Scientist: The target is diamine acetyltransferase 1: MAKFVIRPATAADCSDILRLIKELAKYEYMEEQVMLTEKDLLEDGFGEHPFYHCLVAEVPKEHLTPEGHSIVGFAMYYFTYDPWIGKLLYLEDFFVMSDYRGFGIGSEILKKLSQVCLGV

The starting minibinder is: QSEEELVEAFLYFAEQAAEKLKRTGNLTLFRQIAEFFLDEVGDEEAIERLREMAGEASDEARDLFEELLERKR

A model of the two together, with the target as the first chain:
């Protein structure tokens, strides 16, 4: 796999994030339980008071999905507060499309999440 | 970052996934992390720690992990 990038999501990524949420749910035979909309993702993650944070895995144009998508993985996380430790990072969802596994994308996502934990 | 430190970070996220499964019954996060762990890490000691973690979390996590291990044989 040519170089991929793990980066924070932007508001422009919400449609791709929702697509991947649904793909993960489909993989688990729970697709119909996804109540979340693109509007919800936008308001909840990129409004005045974000409820979640998200990393996305972006591939170069040489490695787009057959449908032309460049975003092929994500991790959704948020912070909780522990009265003895302080701020904790909680990973809620983690997914890489099956055709993009085995290239280190998942490992780099988790590595970046661990760096976020240390930085806060 | 040494390989041991990276494995410990991955185990941290695996523990969170097992706890979510115990709390909610949702296997999704645990399956995704466990599959990547088995496919990309492969450390026998780390695999045993993940197995212990799964068994402590729930019968479902234990059964899922044993299923994933059998697919790797």
């Amino acid at each position: 796999m040519a170089k991929f990038v793990i980066r924070p999501a932007t508001a422009a990524d919400c449609s791709d994030i929702l697509r991947l949420i649904k793909e993960l749910a489909k993989y688990e035979y729970m697709e119909e339980q996804v109540m979340l909309t693109e509007k919800d993702l936008l308001e909840d993650g990129f409004g005045e008071h974000p409820f979640y944070h998200c990393l996305v895995a972006e591939v170069p144009k040489e490695h787009l999905t057959p449908e032309g998508h460049s975003i092929v993985g994500f991790a959704m996380y948020y912070f909780t507060y522990d009265p003895w430790i302080g701020k904790l990072l909680y990973l809620e969802d983690f997914f890489v499309m099956s055709d993009y596994r085995g290239f280190g994308i998942g490992s780099e996502i988790l590595k970046k999440l661990s760096q976020v934990c240390l930085g806060v | 970052q040494s390989e041991e430190e990276l494995v410990e970070a991955f185990l941290y996220f695996a523990e969170q996934a097992a706890e979510k499964l115990k709390r909610t019954g949702n296997l999704t996060l645990f399956r995704q992390i466990a599959e990547f762990f088995l496919d990309e890490v492969g450390d026998e000691e780390a695999i045993e720690r993940l197995r212990e973690m799964a068994g402590e979390a729930s019968d479902e996590a234990r059964d899922l992990f044993e299923e994933l291990l059998e697919r790797k044989r």

Where do they meet?

Colleague: Two binder helices cover the target's 89–96 strand, the 101–104 loop, the helix that follows, and Leu24, Tyr27 and Glu28. All structures and outcomes here are computed, so experiments might disagree.

Scientist: Binder Phe36 touches target Phe94, Val96 and Gly106. What happens to affinity with Phe36→Asn?

Colleague: Predicted affinity rises, making this mutant the incumbent, the base for subsequent mutations. Asn36 keeps only Phe94, while binder Glu40 gains a hydrogen bond to target Gly104's backbone. A smaller residue may let the binder settle against the loop.

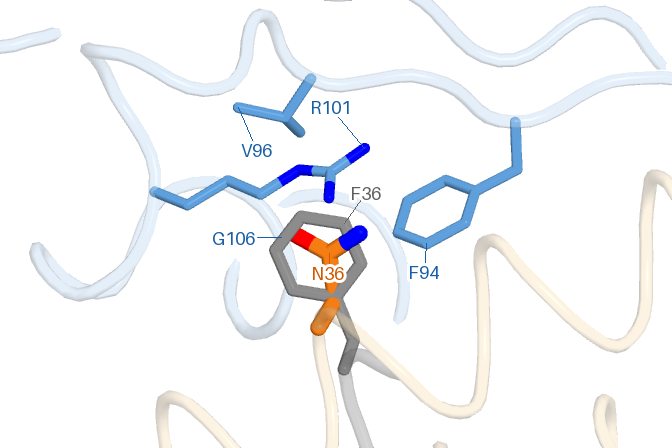
Phe36→Asn, old side chain gray and new orange, with target Phe94, Val96 and Gly106 in blue. Only one of the repeated predictions is pictured each time, with dashes for its possible hydrogen bonds; a bond that most other predictions lack is treated as absent in the text.

Scientist: Binder Lys20 forms a salt bridge with target Glu92. Is Lys20→Arg worth synthesizing?

Colleague: Probably not; predicted binding looks unchanged, so lysine stays. Arginine trades the bridge for hydrogen bonds to target Tyr90 and the strand backbone, apparently an even exchange.

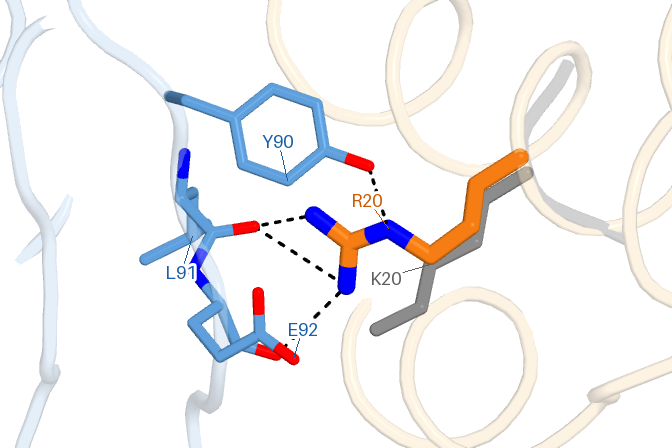
Lys20→Arg with target Tyr90, Leu91 and Glu92.

Scientist: Binder Leu29 touches target Leu91 and Asp93, while Glu40 hydrogen-bonds to target Gly104, Gly106 and Ser107. Does Leu29→Phe with Glu40→Pro outperform the incumbent?

Colleague: No, it is predicted to underperform. Phe29 adds target Phe94, but proline only grazes Ser107. The lost hydrogen bonds may be responsible, though neither mutation is isolated.

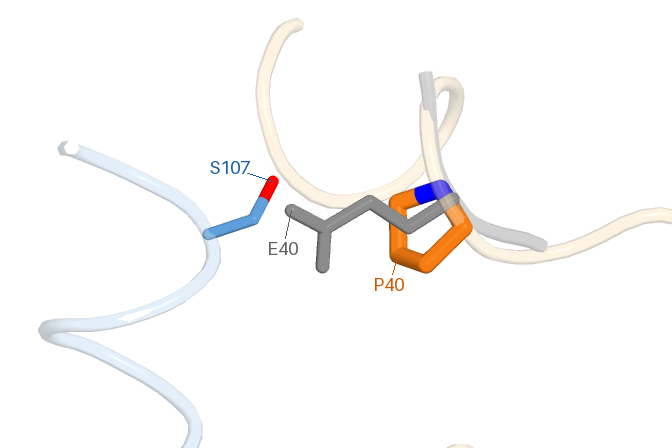
Glu40→Pro near target Ser107, the old binder overlaid on the new pose.

Scientist: Is Glu40→Asn, at that same loop, an upgrade?

Colleague: No, a predicted downgrade. Asparagine touches target Ser107 but hydrogen-bonds only to Gly104. Backbone NH groups at a helix's start suit a negative charge, which may be what is missing.

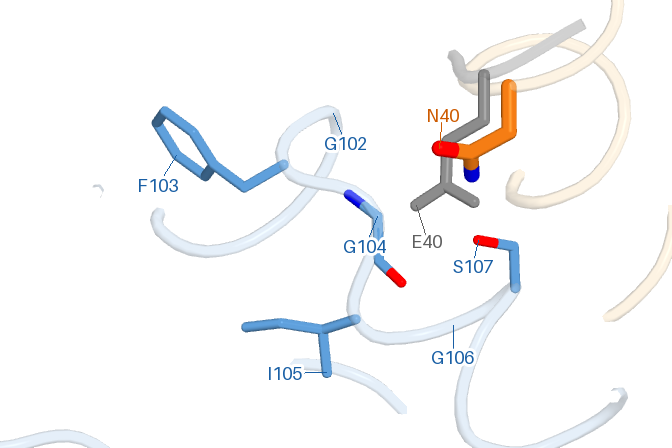
Glu40→Asn with target Gly102 through Ser107.

Scientist: Binder Glu35 bonds with target Tyr27 and Arg101, and Asn36 touches target Phe94. Would Glu35→Tyr with Asn36→Gln be preferred?

Colleague: No, the incumbent is expected to bind better. Tyr35 rests against Arg101 without either bond. Gln36 restores phenylalanine's contacts while binder Glu40 loses some loop contact, so either lost bonds or added bulk could matter.

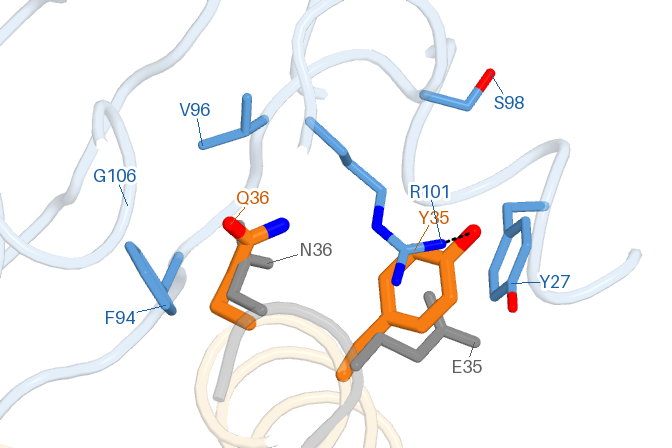
Glu35→Tyr and Asn36→Gln with target Tyr27, Phe94 and Arg101.

Scientist: Binder Gln16 hydrogen-bonds to the backbone of target Leu89 and Leu91, Arg31 pairs with target Glu28, and Asp39 touches target Arg101. What do Gln16→Val, Arg31→Met and Asp39→Tyr do together?

Colleague: Modelled affinity falls. Tyr39 still meets Arg101, but Val16 and Met31 make no lasting contact. Losing those polar anchors is the likely cost.

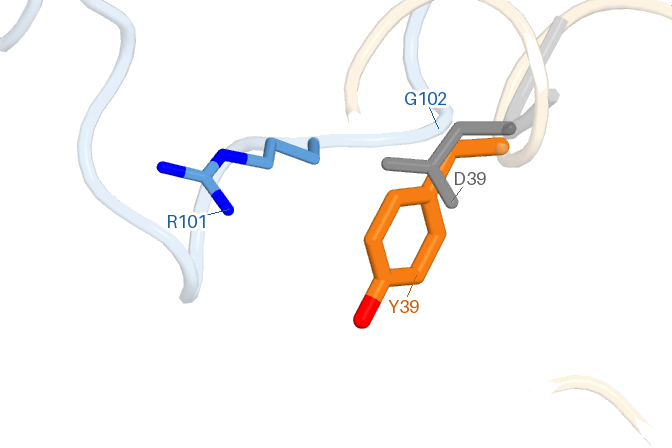
Asp39→Tyr with target Arg101 and Gly102.

Scientist: Is Glu40→Met worth making, replacing the binder's loop-bonding acid?

Colleague: No, its predicted binding is worse. Methionine lies against target Ser107 without the hydrogen bonds, suggesting that length cannot substitute for a carboxylate.

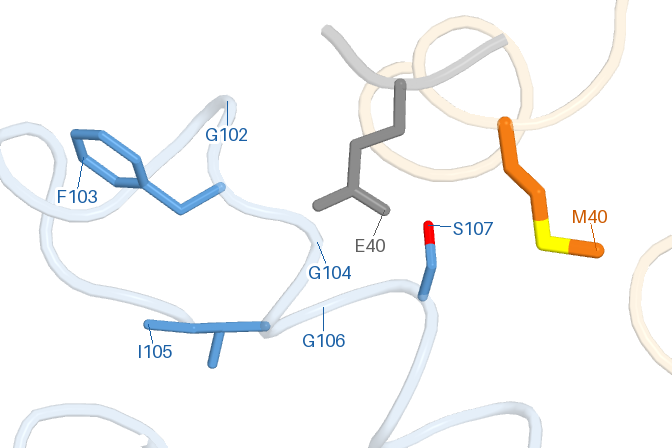
Glu40→Met with target Gly102 through Ser107.

Scientist: Binder Gln1 touches target Lys111, and Ile33 target Phe94. Does Gln1→His with Ile33→Met outperform the incumbent?

Colleague: No, it underperforms in the predictions. His1 loses steady contact, while Met33 adds target Leu110 and binder Ala9 loses it. These contacts offer no clear explanation.

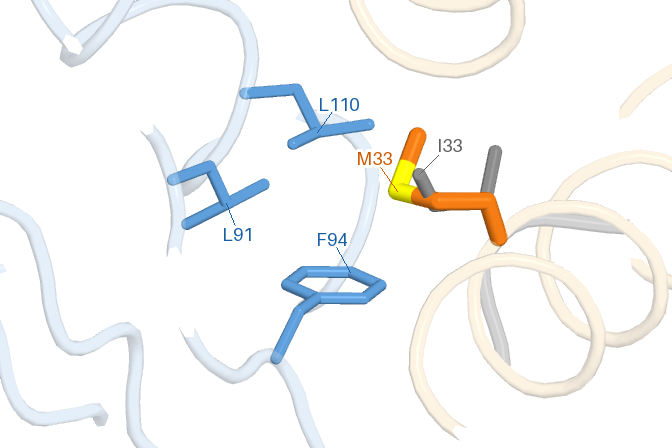
Ile33→Met with target Leu91, Phe94 and Leu110.

Scientist: Back to binder Leu29 on the target's strand and Glu40 on its loop: is Leu29→Tyr with Glu40→His an upgrade?

Colleague: No, a large predicted downgrade, and the pose shifts. Tyr29 hydrogen-bonds to target Leu91 and His40 to Ser107, but glutamate's backbone bonds vanish. That loss and the added bulk may both contribute.

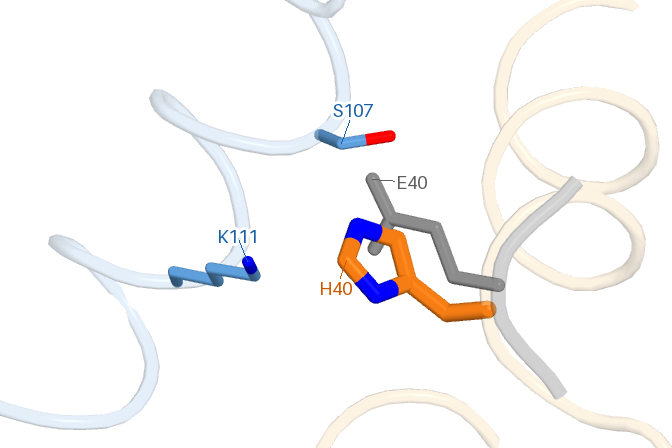
Glu40→His near target Ser107 and Lys111, the old binder overlaid on the new pose.

Scientist: Binder Gln1, Leu6 and Asn36 touch target Lys111, Ser107 and Phe94, respectively. Would a mutant with Gln1→Glu, Leu6→His and Asn36→Asp be preferred?

Colleague: No, computed binding favors the incumbent. Glu1 disengages, His6 meets Lys111, and Asp36 leaves Phe94 for target Gly106. A charge may sit poorly beside that hydrophobic patch, though any of the three could be responsible.

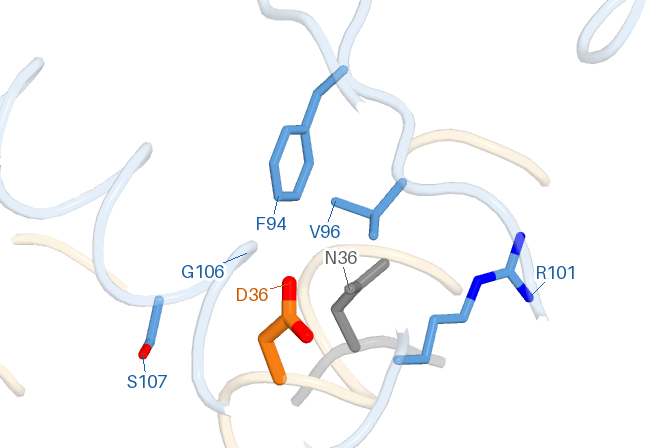
Asn36→Asp with target Phe94, Val96 and Gly106.

Scientist: What happens to affinity when Glu40→Leu replaces the binder's hydrogen-bonding side chain at the loop?

Colleague: Predicted affinity falls sharply. Leucine merely touches target Ser107, probably leaving the backbone NH groups without a partner.

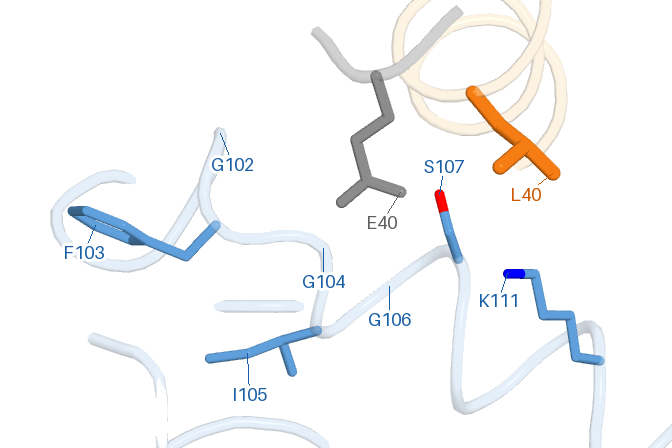
Glu40→Leu with target Gly102 through Ser107 and Lys111.

Scientist: Binder Phe10 lies against target Ser107 and Leu110. Is Phe10→Tyr worth synthesizing?

Colleague: Likely yes; predicted binding improves, and it becomes the incumbent. Tyrosine keeps both contacts and hydrogen-bonds to Ser107's backbone and side chain, so the hydroxyl plausibly supplies the gain.

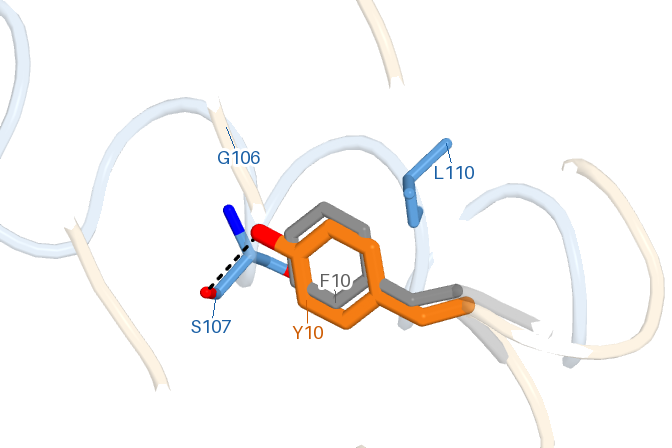
Phe10→Tyr with target Gly106, Ser107 and Leu110.

Scientist: Binder Tyr12 only brushes target Leu89 and Cys117. Does Tyr12→Arg outperform the incumbent?

Colleague: No, it is expected to underperform. Arginine just skims target Ser114 and Cys117, and binder Tyr10 loses its bond to target Ser107's side chain, perhaps explaining the drop.

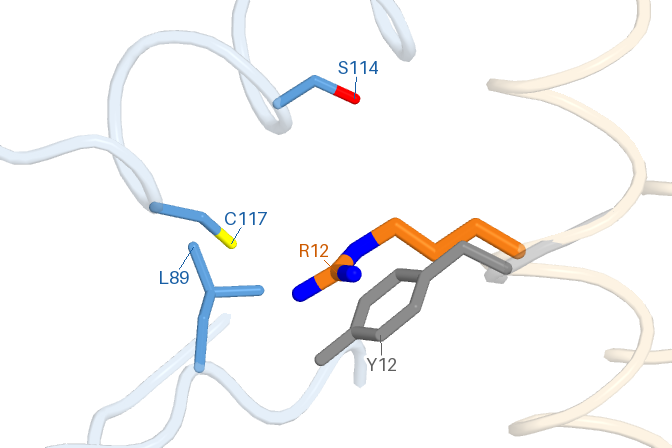
Tyr12→Arg with target Leu89, Ser114 and Cys117.

Scientist: Binder Glu40 now hydrogen-bonds to target Gly104, Ile105 and Ser107. Is Glu40→Arg an upgrade?

Colleague: No, a modelled downgrade. Arginine touches Ser107 without those bonds; positive charge presumably suits the start of a helix poorly.

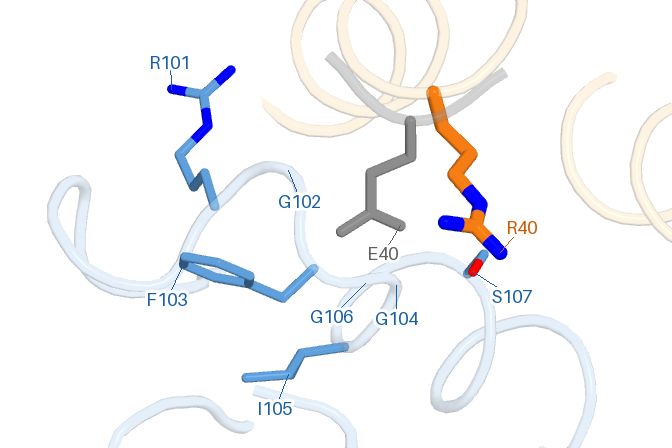
Glu40→Arg with target Arg101 through Ser107.

Scientist: Binder Asp39 now forms a salt bridge with target Arg101. Would Asp39→Ala be preferred?

Colleague: No, the incumbent is predicted to bind better. Alanine scarcely reaches target Arg101 and Gly102, suggesting the charge pair matters.

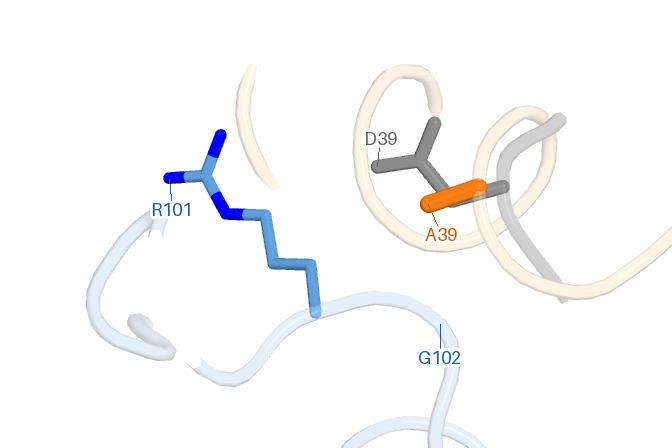
Asp39→Ala with target Arg101 and Gly102.

Scientist: Binder Ser2 has no stable contact, Glu35 bonds with target Tyr27 and Arg101, and Glu40 holds the loop. What do Ser2→Asn, Glu35→Ile and Glu40→Asp do to affinity?

Colleague: Computed affinity rises, and all three enter the incumbent. Asn2 stays clear, Ile35 lies against Tyr27 and Arg101, and Asp40 hydrogen-bonds to target Gly102, Gly104 and Ser107. The shorter acid may fit the loop well, but the credit cannot be divided.

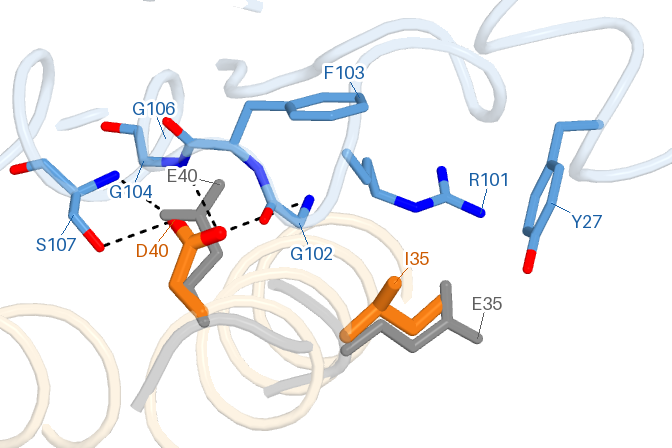
Glu35→Ile and Glu40→Asp with target Tyr27, Arg101, Gly104 and Ser107.

Scientist: Binder Asn36 now touches target Phe94, Val96 and Arg101. Is Asn36→Ala worth making?

Colleague: No, it is expected to bind worse. Alanine keeps only Phe94, and binder Asp39 and Asp40 lose bonds to target Arg101 and Gly102, respectively. It may be too small to support that arrangement.

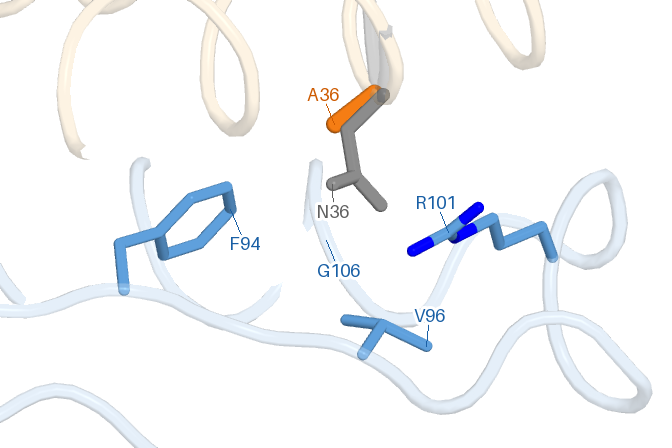
Asn36→Ala with target Phe94, Val96 and Arg101.

Scientist: Binder Leu6 touches target Ser107 and Lys111, and Tyr12 grazes target Leu89. Does Leu6→Ile with Tyr12→Arg outperform the incumbent?

Colleague: Yes, it is predicted to, and both are kept. Ile6 retains Ser107, Arg12 hydrogen-bonds to target Ser114 and touches Cys117, and binder Glu5 engages target Lys111 and Gln115. Since Tyr12→Arg alone fares worse in an earlier incumbent, its value may depend on context, or Ile6 may carry the gain.

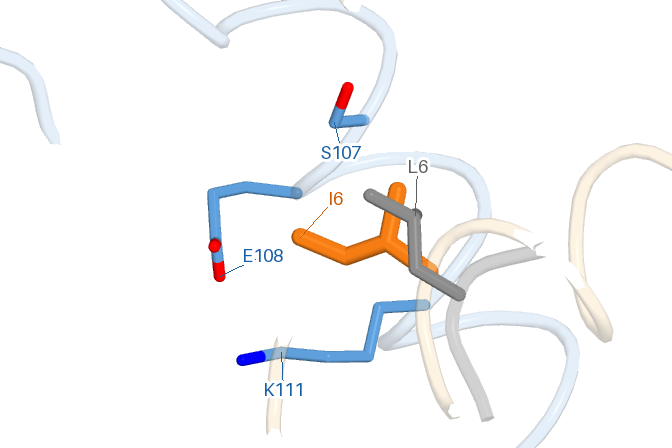
Leu6→Ile with target Ser107, Glu108 and Lys111.

Scientist: Which design is best overall?

Colleague: That mutant, which has a confidently modelled interface and is predicted to bind far better than the start. It carries Ser2→Asn, Leu6→Ile, Phe10→Tyr, Tyr12→Arg, Glu35→Ile, Phe36→Asn and Glu40→Asp: QNEEEIVEAYLRFAEQAAEKLKRTGNLTLFRQIAINFLDDVGDEEAIERLREMAGEASDEARDLFEELLERKR

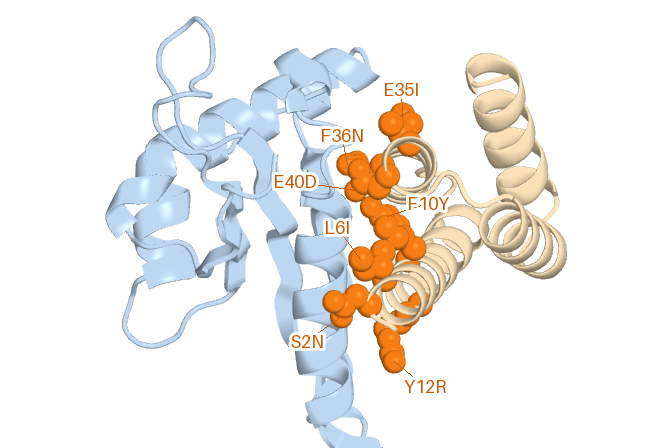
The final complex, target pale blue and binder pale orange, with side chains that differ from the start as orange spheres.

Scientist: So what does this target want from a binder?

Colleague: The predictions favor an acid at binder position 40, facing the backbone where the target's loop becomes a helix. They also favor a compact, neutral asparagine at 36 beside target Phe94, tyrosine at 10 for target Ser107, and aspartate at 39 for target Arg101.

Binder Phe13, never varied, and Leu29 and Ile33 supply hydrophobic contact, while Gln16, Arg31 and either lysine or arginine at 20 supply polar bonds. Binder Ile6, Arg12 and Ile35 are supported only in combination.

The predictions chiefly disfavor neutral or positive residues at 40, very bulky or tiny ones at 36, and removing the acid at 39. Aromatics at 29 and nonpolar residues at 16 and 31 also look unpromising, though they appear only alongside other mutations.